# Shaping a minibinder against a MarR-type protein

The starting design is an 84-residue minibinder that lays its sheet across helices of the target, an HTH marR-type domain-containing protein.

Target sequence: MNCSLEQETLLILLKNISNQLKPKFERCTGISSSRYVLLYHLYLHEEVTQSHLQKAIHIDSAAVTRHLKQLEADGLVSRRRNPDDHRETFVRLTEQGLTHIANFKQDRNQFLHQMILDFSEEEVAMMTDMLTRMQFNLKDL

Starting design: GEIEELKEKAEEVIKSFPEVRFVLLSIAKGYVIINIFFQNGDRLHFYVALNSKEIFPGVELDADNVEEGLEAIRKHLRRVIRRQ

In silico complex, binder last:
Amino acid sequence: MNCSLEQETLLILLKNISNQLKPKFERCTGISSSRYVLLYHLYLHEEVTQSHLQKAIHIDSAAVTRHLKQLEADGLVSRRRNPDDHRETFVRLTEQGLTHIANFKQDRNQFLHQMILDFSEEEVAMMTDMLTRMQFNLKDL
Amino acid sequence: GEIEELKEKAEEVIKSFPEVRFVLLSIAKGYVIINIFFQNGDRLHFYVALNSKEIFPGVELDADNVEEGLEAIRKHLRRVIRRQ
Repeated sequence: MNCSLEQETLLILLKNISNQLKPKFERCTGISSSRYVLLYHLYLHEEVTQSHLQKAIHIDSAAVTRHLKQLEADGLVSRRRNPDDHRETFVRLTEQGLTHIANFKQDRNQFLHQMILDFSEEEVAMMTDMLTRMQFNLKDL
Repeated sequence: GEIEELKEKAEEVIKSFPEVRFVLLSIAKGYVIINIFFQNGDRLHFYVALNSKEIFPGVELDADNVEEGLEAIRKHLRRVIRRQ
């Protein structure tokens, strides 16, 4: 069926893009995509609980914990226990972390500029919307 | 419905920010999906759930009603703009 061939092509393209993206993003920016997503989430939301971060990021919870410990040791994030609930840990970027992620913005923008070269803003917005809906469908599986 | 009301009012709220050049909103599975392009070339993507009874990884904003959803969007947008 023509529809199943198009669906199979889409799956293969997504897999190939994902396989290329991770090493090329890291080469261009100097940071793994997993660590970047964590830092960028904290950049947008300022301070969140660690449990919120583990739920919000599509990365294994143990990996999130490991990355946060590494980022804390590097002085990029700080963690503080809620004095009223010892099971709750707040996470935020340090001043050094804020500066660090701001510097990645330039390298990220250069990477993205090449990846989406000749795409219109409307095309990028539509593609982002469709990929988000695909993520929601995958959660139902 | 309530999610459609959120989408319509959110578009108005977002467009009221002079820093916003372009916004695309859509609805899927009870979420408003929001893609914003800023005048300075920055981009913001997020989604808002109303009356979420399930916890989805990746839900960035959560609200019990339209007015809370709008305030969450304003707060998020102000925060992002401040860090530009």

At the sheet's centre, binder Ile33 and Tyr47 meet target Thr132 and Phe136. To one side, binder Arg21 and Asp42 form salt bridges with target Glu121 and Lys105. A binder loop reaches target Lys55, His58 and Lys139, while the binder's second helix holds Arg79 and Arg83 against target residues Tyr43 through Glu46. All structures and binding outcomes here are computed predictions, not measurements.

## The sheet and the second helix

The candidate I33N/R83I is predicted to diminish binding sharply. Binder Asn33 puts a polar amide where isoleucine touched target Thr132 and Phe136. Binder Ile83 cannot reproduce arginine's salt bridge to target Glu46 or its side-chain hydrogen bond to the backbone of target Tyr43. No reliable placement emerges, and either loss could be responsible.

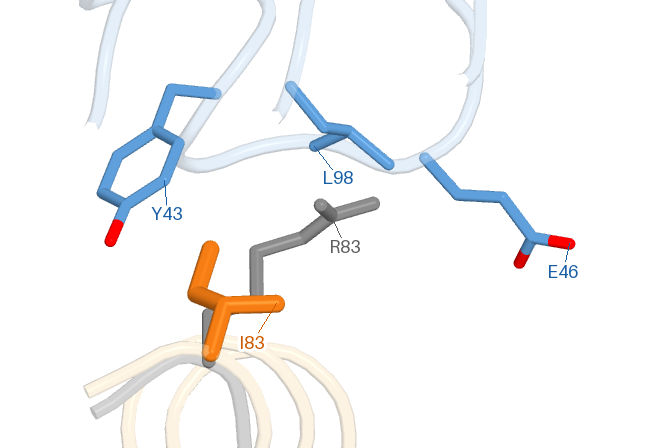
R83I near target Tyr43, Glu46 and Leu98, with the old side chain gray, the new one orange and target residues blue. Here and below, any dashes link polar atoms that lie close in one sampled model; the description keeps to bonds found in a majority of the models.

N35F/L44F/E60D is far inferior by the score. In the starting sheet, binder Asn35 rests against target Thr128 and binder Leu44 against the target's own Leu44, while binder Glu60 is peripheral. The new arrangement is uncertain, but the phenyl rings may crowd places that suit smaller side chains.

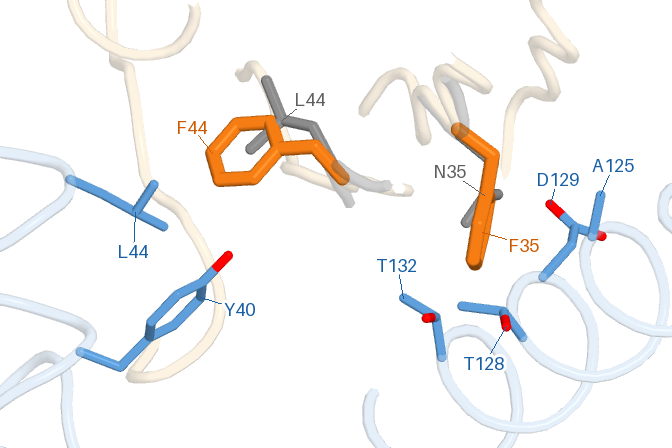
N35F/L44F laid onto the starting pose, near target Tyr40, Leu44, Thr128 and Thr132.

With R21L/D42N, the modelled interface deteriorates. These sheet replacements remove the charges that paired with target Glu121 and Lys105, and the binder's position becomes unclear. The salt bridges plausibly help align the sheet, although their contributions cannot be separated.

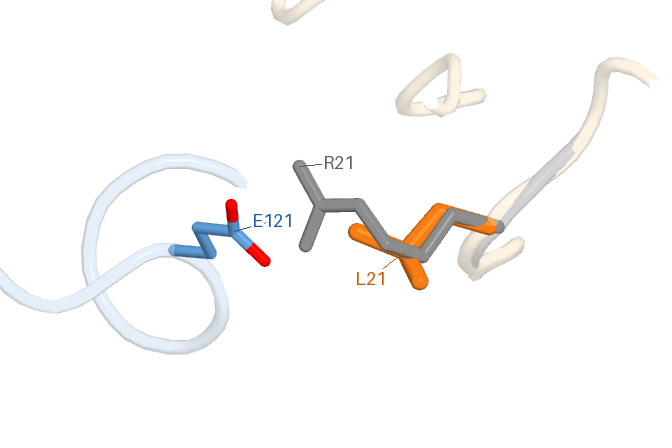
R21L beside target Glu121.

I33Q/N35F/F56Q is predicted to be very damaging. Glutamine displaces both the sheet isoleucine facing target Thr132 and Phe136 and the loop ring beside target Lys139, while binder Phe35 adds bulk near target Thr128. Without a dependable structure, lost hydrophobic contact and crowding remain inferences.

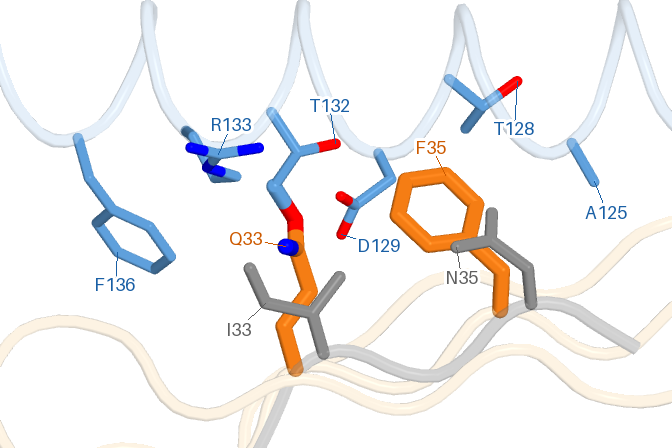
I33Q/N35F opposite target Thr128, Thr132 and Phe136.

R21F/R79P is predicted to be severely harmful, leaving the starting design as the incumbent. Binder Phe21 has no charge for target Glu121. Binder Arg79 had hydrogen-bonded to the backbone of target Leu44 and lain along His45 and Glu46. Proline cannot donate that bond and may distort the binder's helix, though the resulting complex is too uncertain to show this.

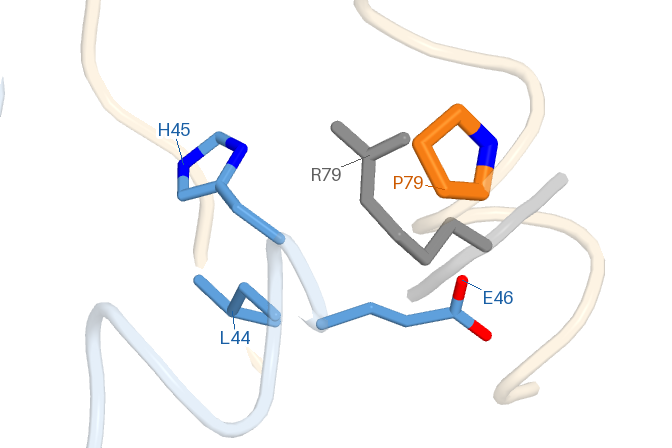
R79P next to target Leu44, His45 and Glu46.

## The loop and the helix beside target Leu44

F56Y/R79F is predicted to boost binding greatly. In the loop, binder Tyr56 keeps the contact with target Lys139 and also reaches Phe136. Binder Phe79 trades arginine's backbone hydrogen bond for packing against target Leu44, a natural partner for a nonpolar ring. Elsewhere, binder Val59 meets that leucine and binder Glu54 pairs with target Lys139, while binder Arg82 loses its bridge to target Glu46. Better coverage of hydrophobic surface probably explains the gain, and both replacements enter the incumbent.

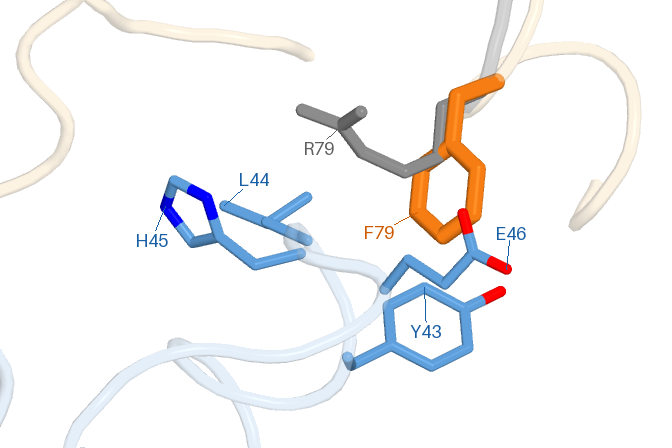
R79F with target Tyr43, Leu44, His45 and Glu46.

The modelled interface deteriorates markedly under L44Y/P57S/F79H. Binder His79 hydrogen-bonds to the target backbone at Tyr43 and Leu44, and binder Tyr44 still touches target Leu44. However, binder Ser57 loses proline's contact with target His58, and sheet contacts with target Ala125 and Thr128 lapse. Added polarity around the target leucine, or a looser loop, may outweigh the new bonds.

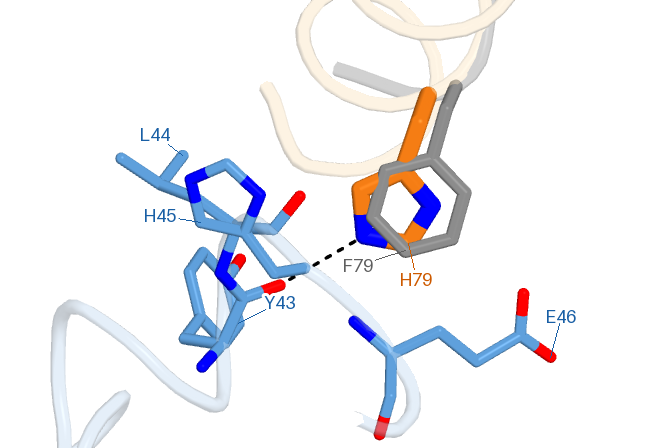
F79H beside target residues Tyr43 through Glu46.

I55Q/F79R is inferior to the incumbent by the score. In the loop, binder Ile55 had nestled against target His52, Lys55 and Ala56, whereas Gln55 offers only a hydrogen bond from its backbone to target Lys139. Binder Arg79 recovers its bond to the backbone of target Leu44 but gives up packing there. Both replacements exchange nonpolar contact for hydrogen bonding, apparently a poor trade overall.

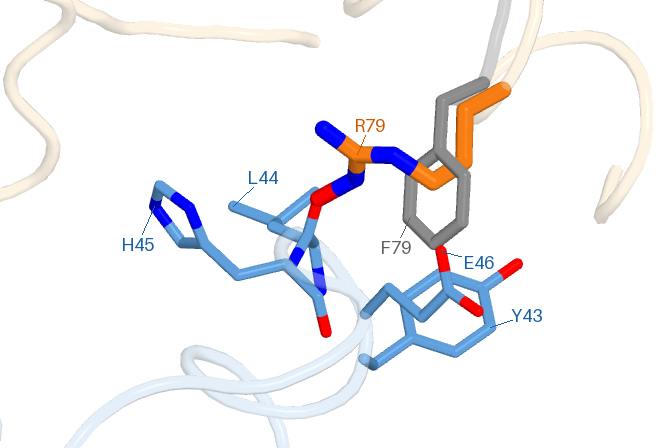
F79R near target Leu44, His45 and Glu46.

R21Y/F22I/R83H is predicted to diminish binding greatly, and its docking is unresolved. Binder Tyr21 lacks the charge for target Glu121, while binder Phe22 had only grazed the target. Binder Arg83 had reached the backbone of target Leu42 and Tyr43 and leaned on Leu98, a span that histidine is probably too short to cover.

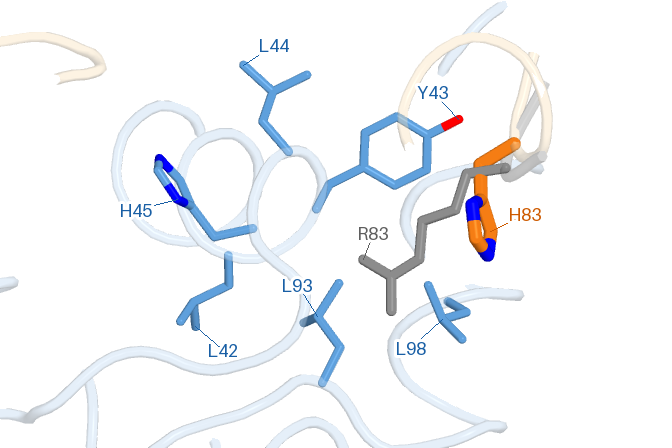
R83H among target Leu42, Tyr43, His45 and Leu98.

## The sheet's centre and the surrounding rim

I33R/Y56S is predicted to be highly damaging. Binder Arg33 brings a long, charged side chain to the patch formed by target Thr132 and Phe136, and Ser56 removes the ring that covered target Phe136 and Lys139. No trustworthy complex results, but both changes plausibly spoil the packing around that phenylalanine.

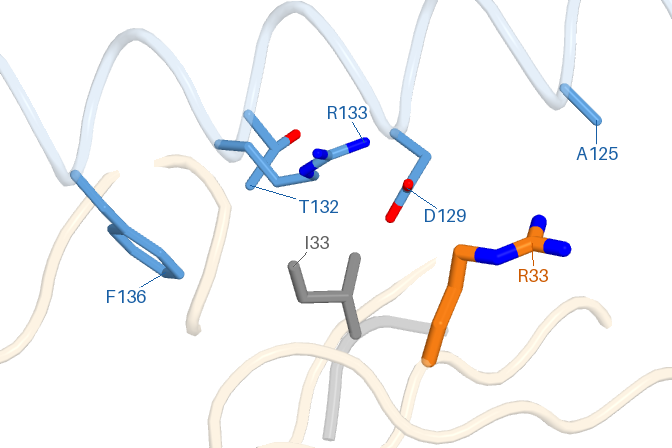
I33R facing target Asp129, Thr132 and Phe136.

With L24A/E60Q, the modelled interface improves. On the first strand, binder Leu24 had contacted target Ala125 and Met126, whereas alanine only brushes Ala125. Binder position 60 has no stable partner before or after. Binder Arg83 gains a hydrogen bond to the backbone of target His45, but other contacts disappear, including the salt bridge to target Lys139. The contacts do not readily explain the gain. Both replacements are carried forward.

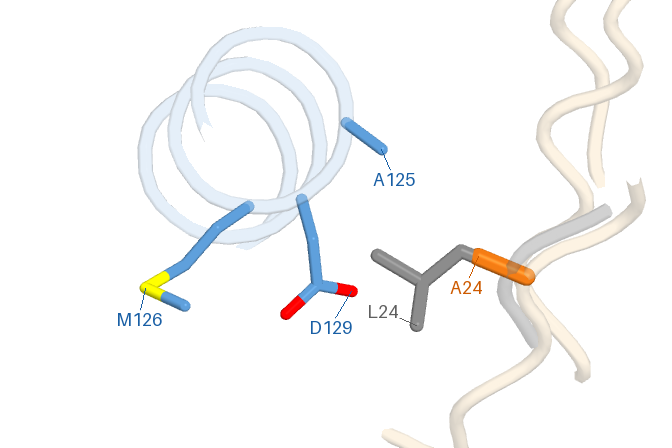
L24A opposite target Ala125, Met126 and Asp129.

F37L/D62F is predicted to be harmful. On the second strand, binder Leu37 keeps phenylalanine's contact with target Glu121 but loses Ala125. Binder Phe62, on the fourth strand, skims target His52 where aspartate had no lasting contact. Binder Phe22 and Arg43 newly engage target Ala125 and Val124, so the cause of the decline is unclear.

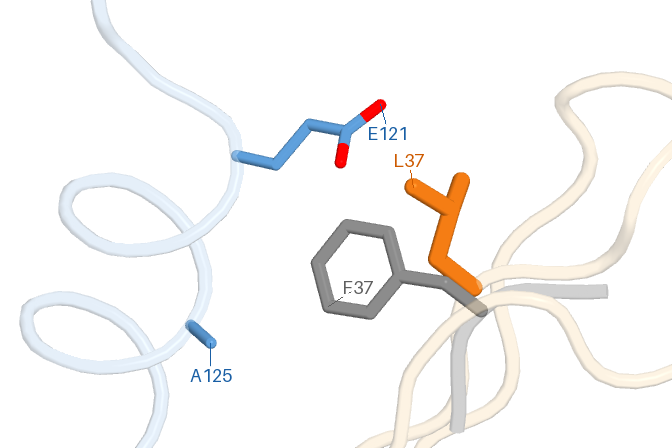
F37L beside target Glu121 and Ala125.

By the score, I55Y/F79R is inferior. Binder Tyr55 retains isoleucine's contacts, reaches target Ala56 and adds hydrogen bonds to target His52 and Lys139. Binder Arg79 again exchanges packing against target Leu44 for a backbone bond. That recurring loss suggests phenylalanine suits position 79 better, although this reversal is never tested alone.

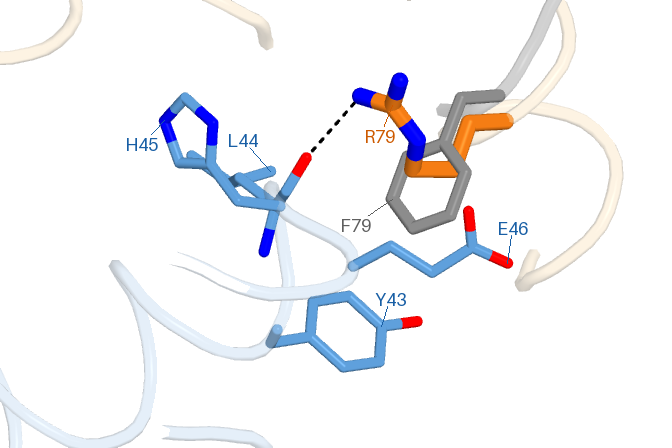
F79R alongside target residues Tyr43 through Glu46.

Y31R/F37L/A72E is predicted to be tolerated, with essentially no change, so the incumbent stays. On the second strand, binder Arg31 lies against target Phe136 as tyrosine did, and binder Glu72, in the second helix, makes no persistent contact. Binder Leu37 again releases target Ala125 as binder Phe22 takes it up. The replacements may each be neutral, or their effects may cancel.

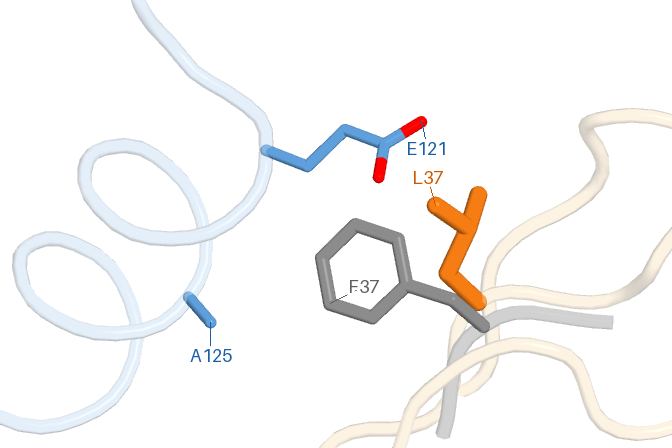
F37L near target Glu121 and Ala125.

R21N/I33L is predicted to diminish binding. Binder Asn21 scarcely reaches target Glu121, so the salt bridge is gone, while binder Leu33 preserves the contacts with target Thr132 and Phe136. The missing charge is the more visible explanation, but leucine's different branching could also matter.

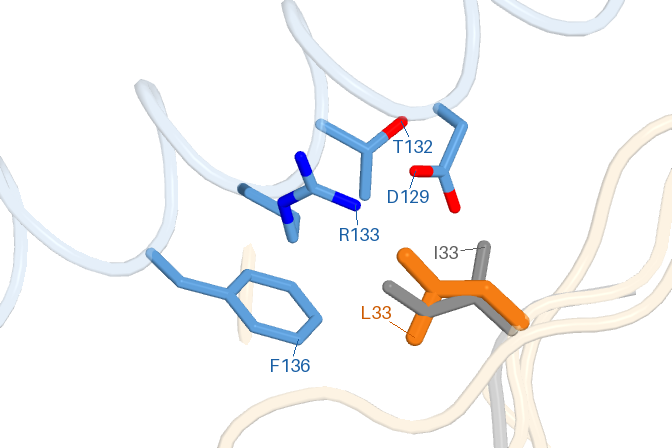
I33L with target Asp129, Thr132, Arg133 and Phe136.

Y31R/F37L/D62F is predicted to be advantageous and becomes the incumbent. Binder Arg31 keeps the contact with target Phe136, Leu37 holds target Glu121 but not Ala125, and Phe62 lightly touches target His52. Binder Phe22 and Arg43 again join the interface, and binder Glu54 regains its bridge to target Lys139. Only Y31R separates this candidate from the inferior F37L/D62F, so it helps in this background. Arginine may interact favorably with the target's aromatic ring, though Y31R/F37L/A72E shows that it does not guarantee a net gain.

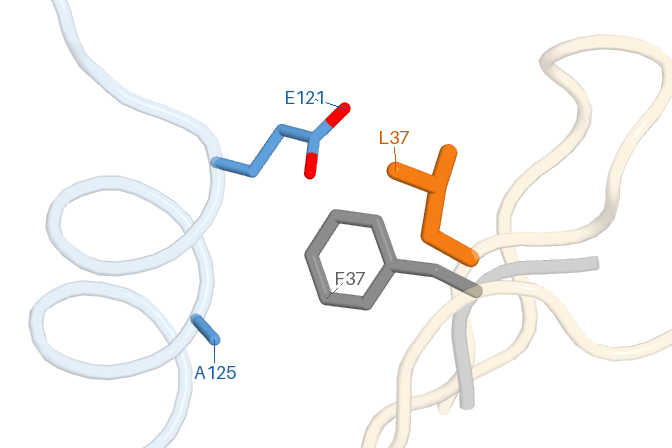
F37L opposite target Glu121 and Ala125.

## What the target wants from a binder

The best design overall carries L24A/Y31R/F37L/F56Y/E60Q/D62F/R79F. It is far superior to the start by the score, and its interface is modelled with confidence.

Final design: GEIEELKEKAEEVIKSFPEVRFVALSIAKGRVIINILFQNGDRLHFYVALNSKEIYPGVQLFADNVEEGLEAIRKHLRFVIRRQ

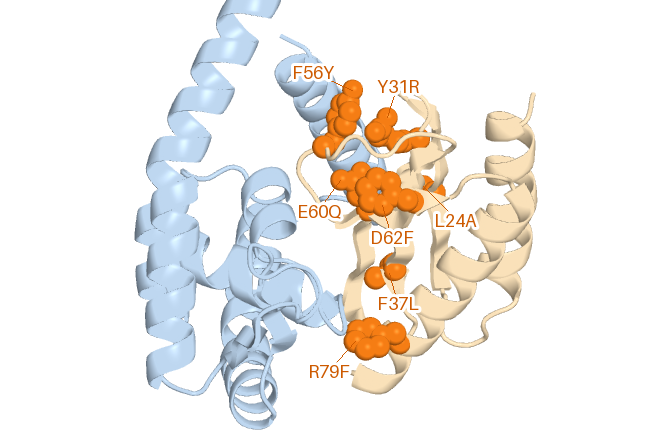
The final complex, with the target pale blue, the binder pale orange and side chains that differ from the start as orange spheres.

The predictions favor covering target Phe136 and Leu44. On the binder, that means isoleucine at 33, tyrosine at 56 and phenylalanine at 79, supported by Leu44, Ile55 and Pro57. They also favor keeping long, charged side chains at the margins: binder Arg21 for target Glu121, and binder Arg83 for the target backbone around Tyr43. Binder Ala24 is favored together with Gln60, and Arg31 in the company of Leu37 and Phe62.

Candidates fare worse in the predictions when they put polar residues at binder position 33, bulky rings at 35 or 44, or nonaromatic residues at 56, and when they give up Arg21, Phe79 or Arg83. Because replacements come in groups, the preferences that recur across different combinations deserve the most weight.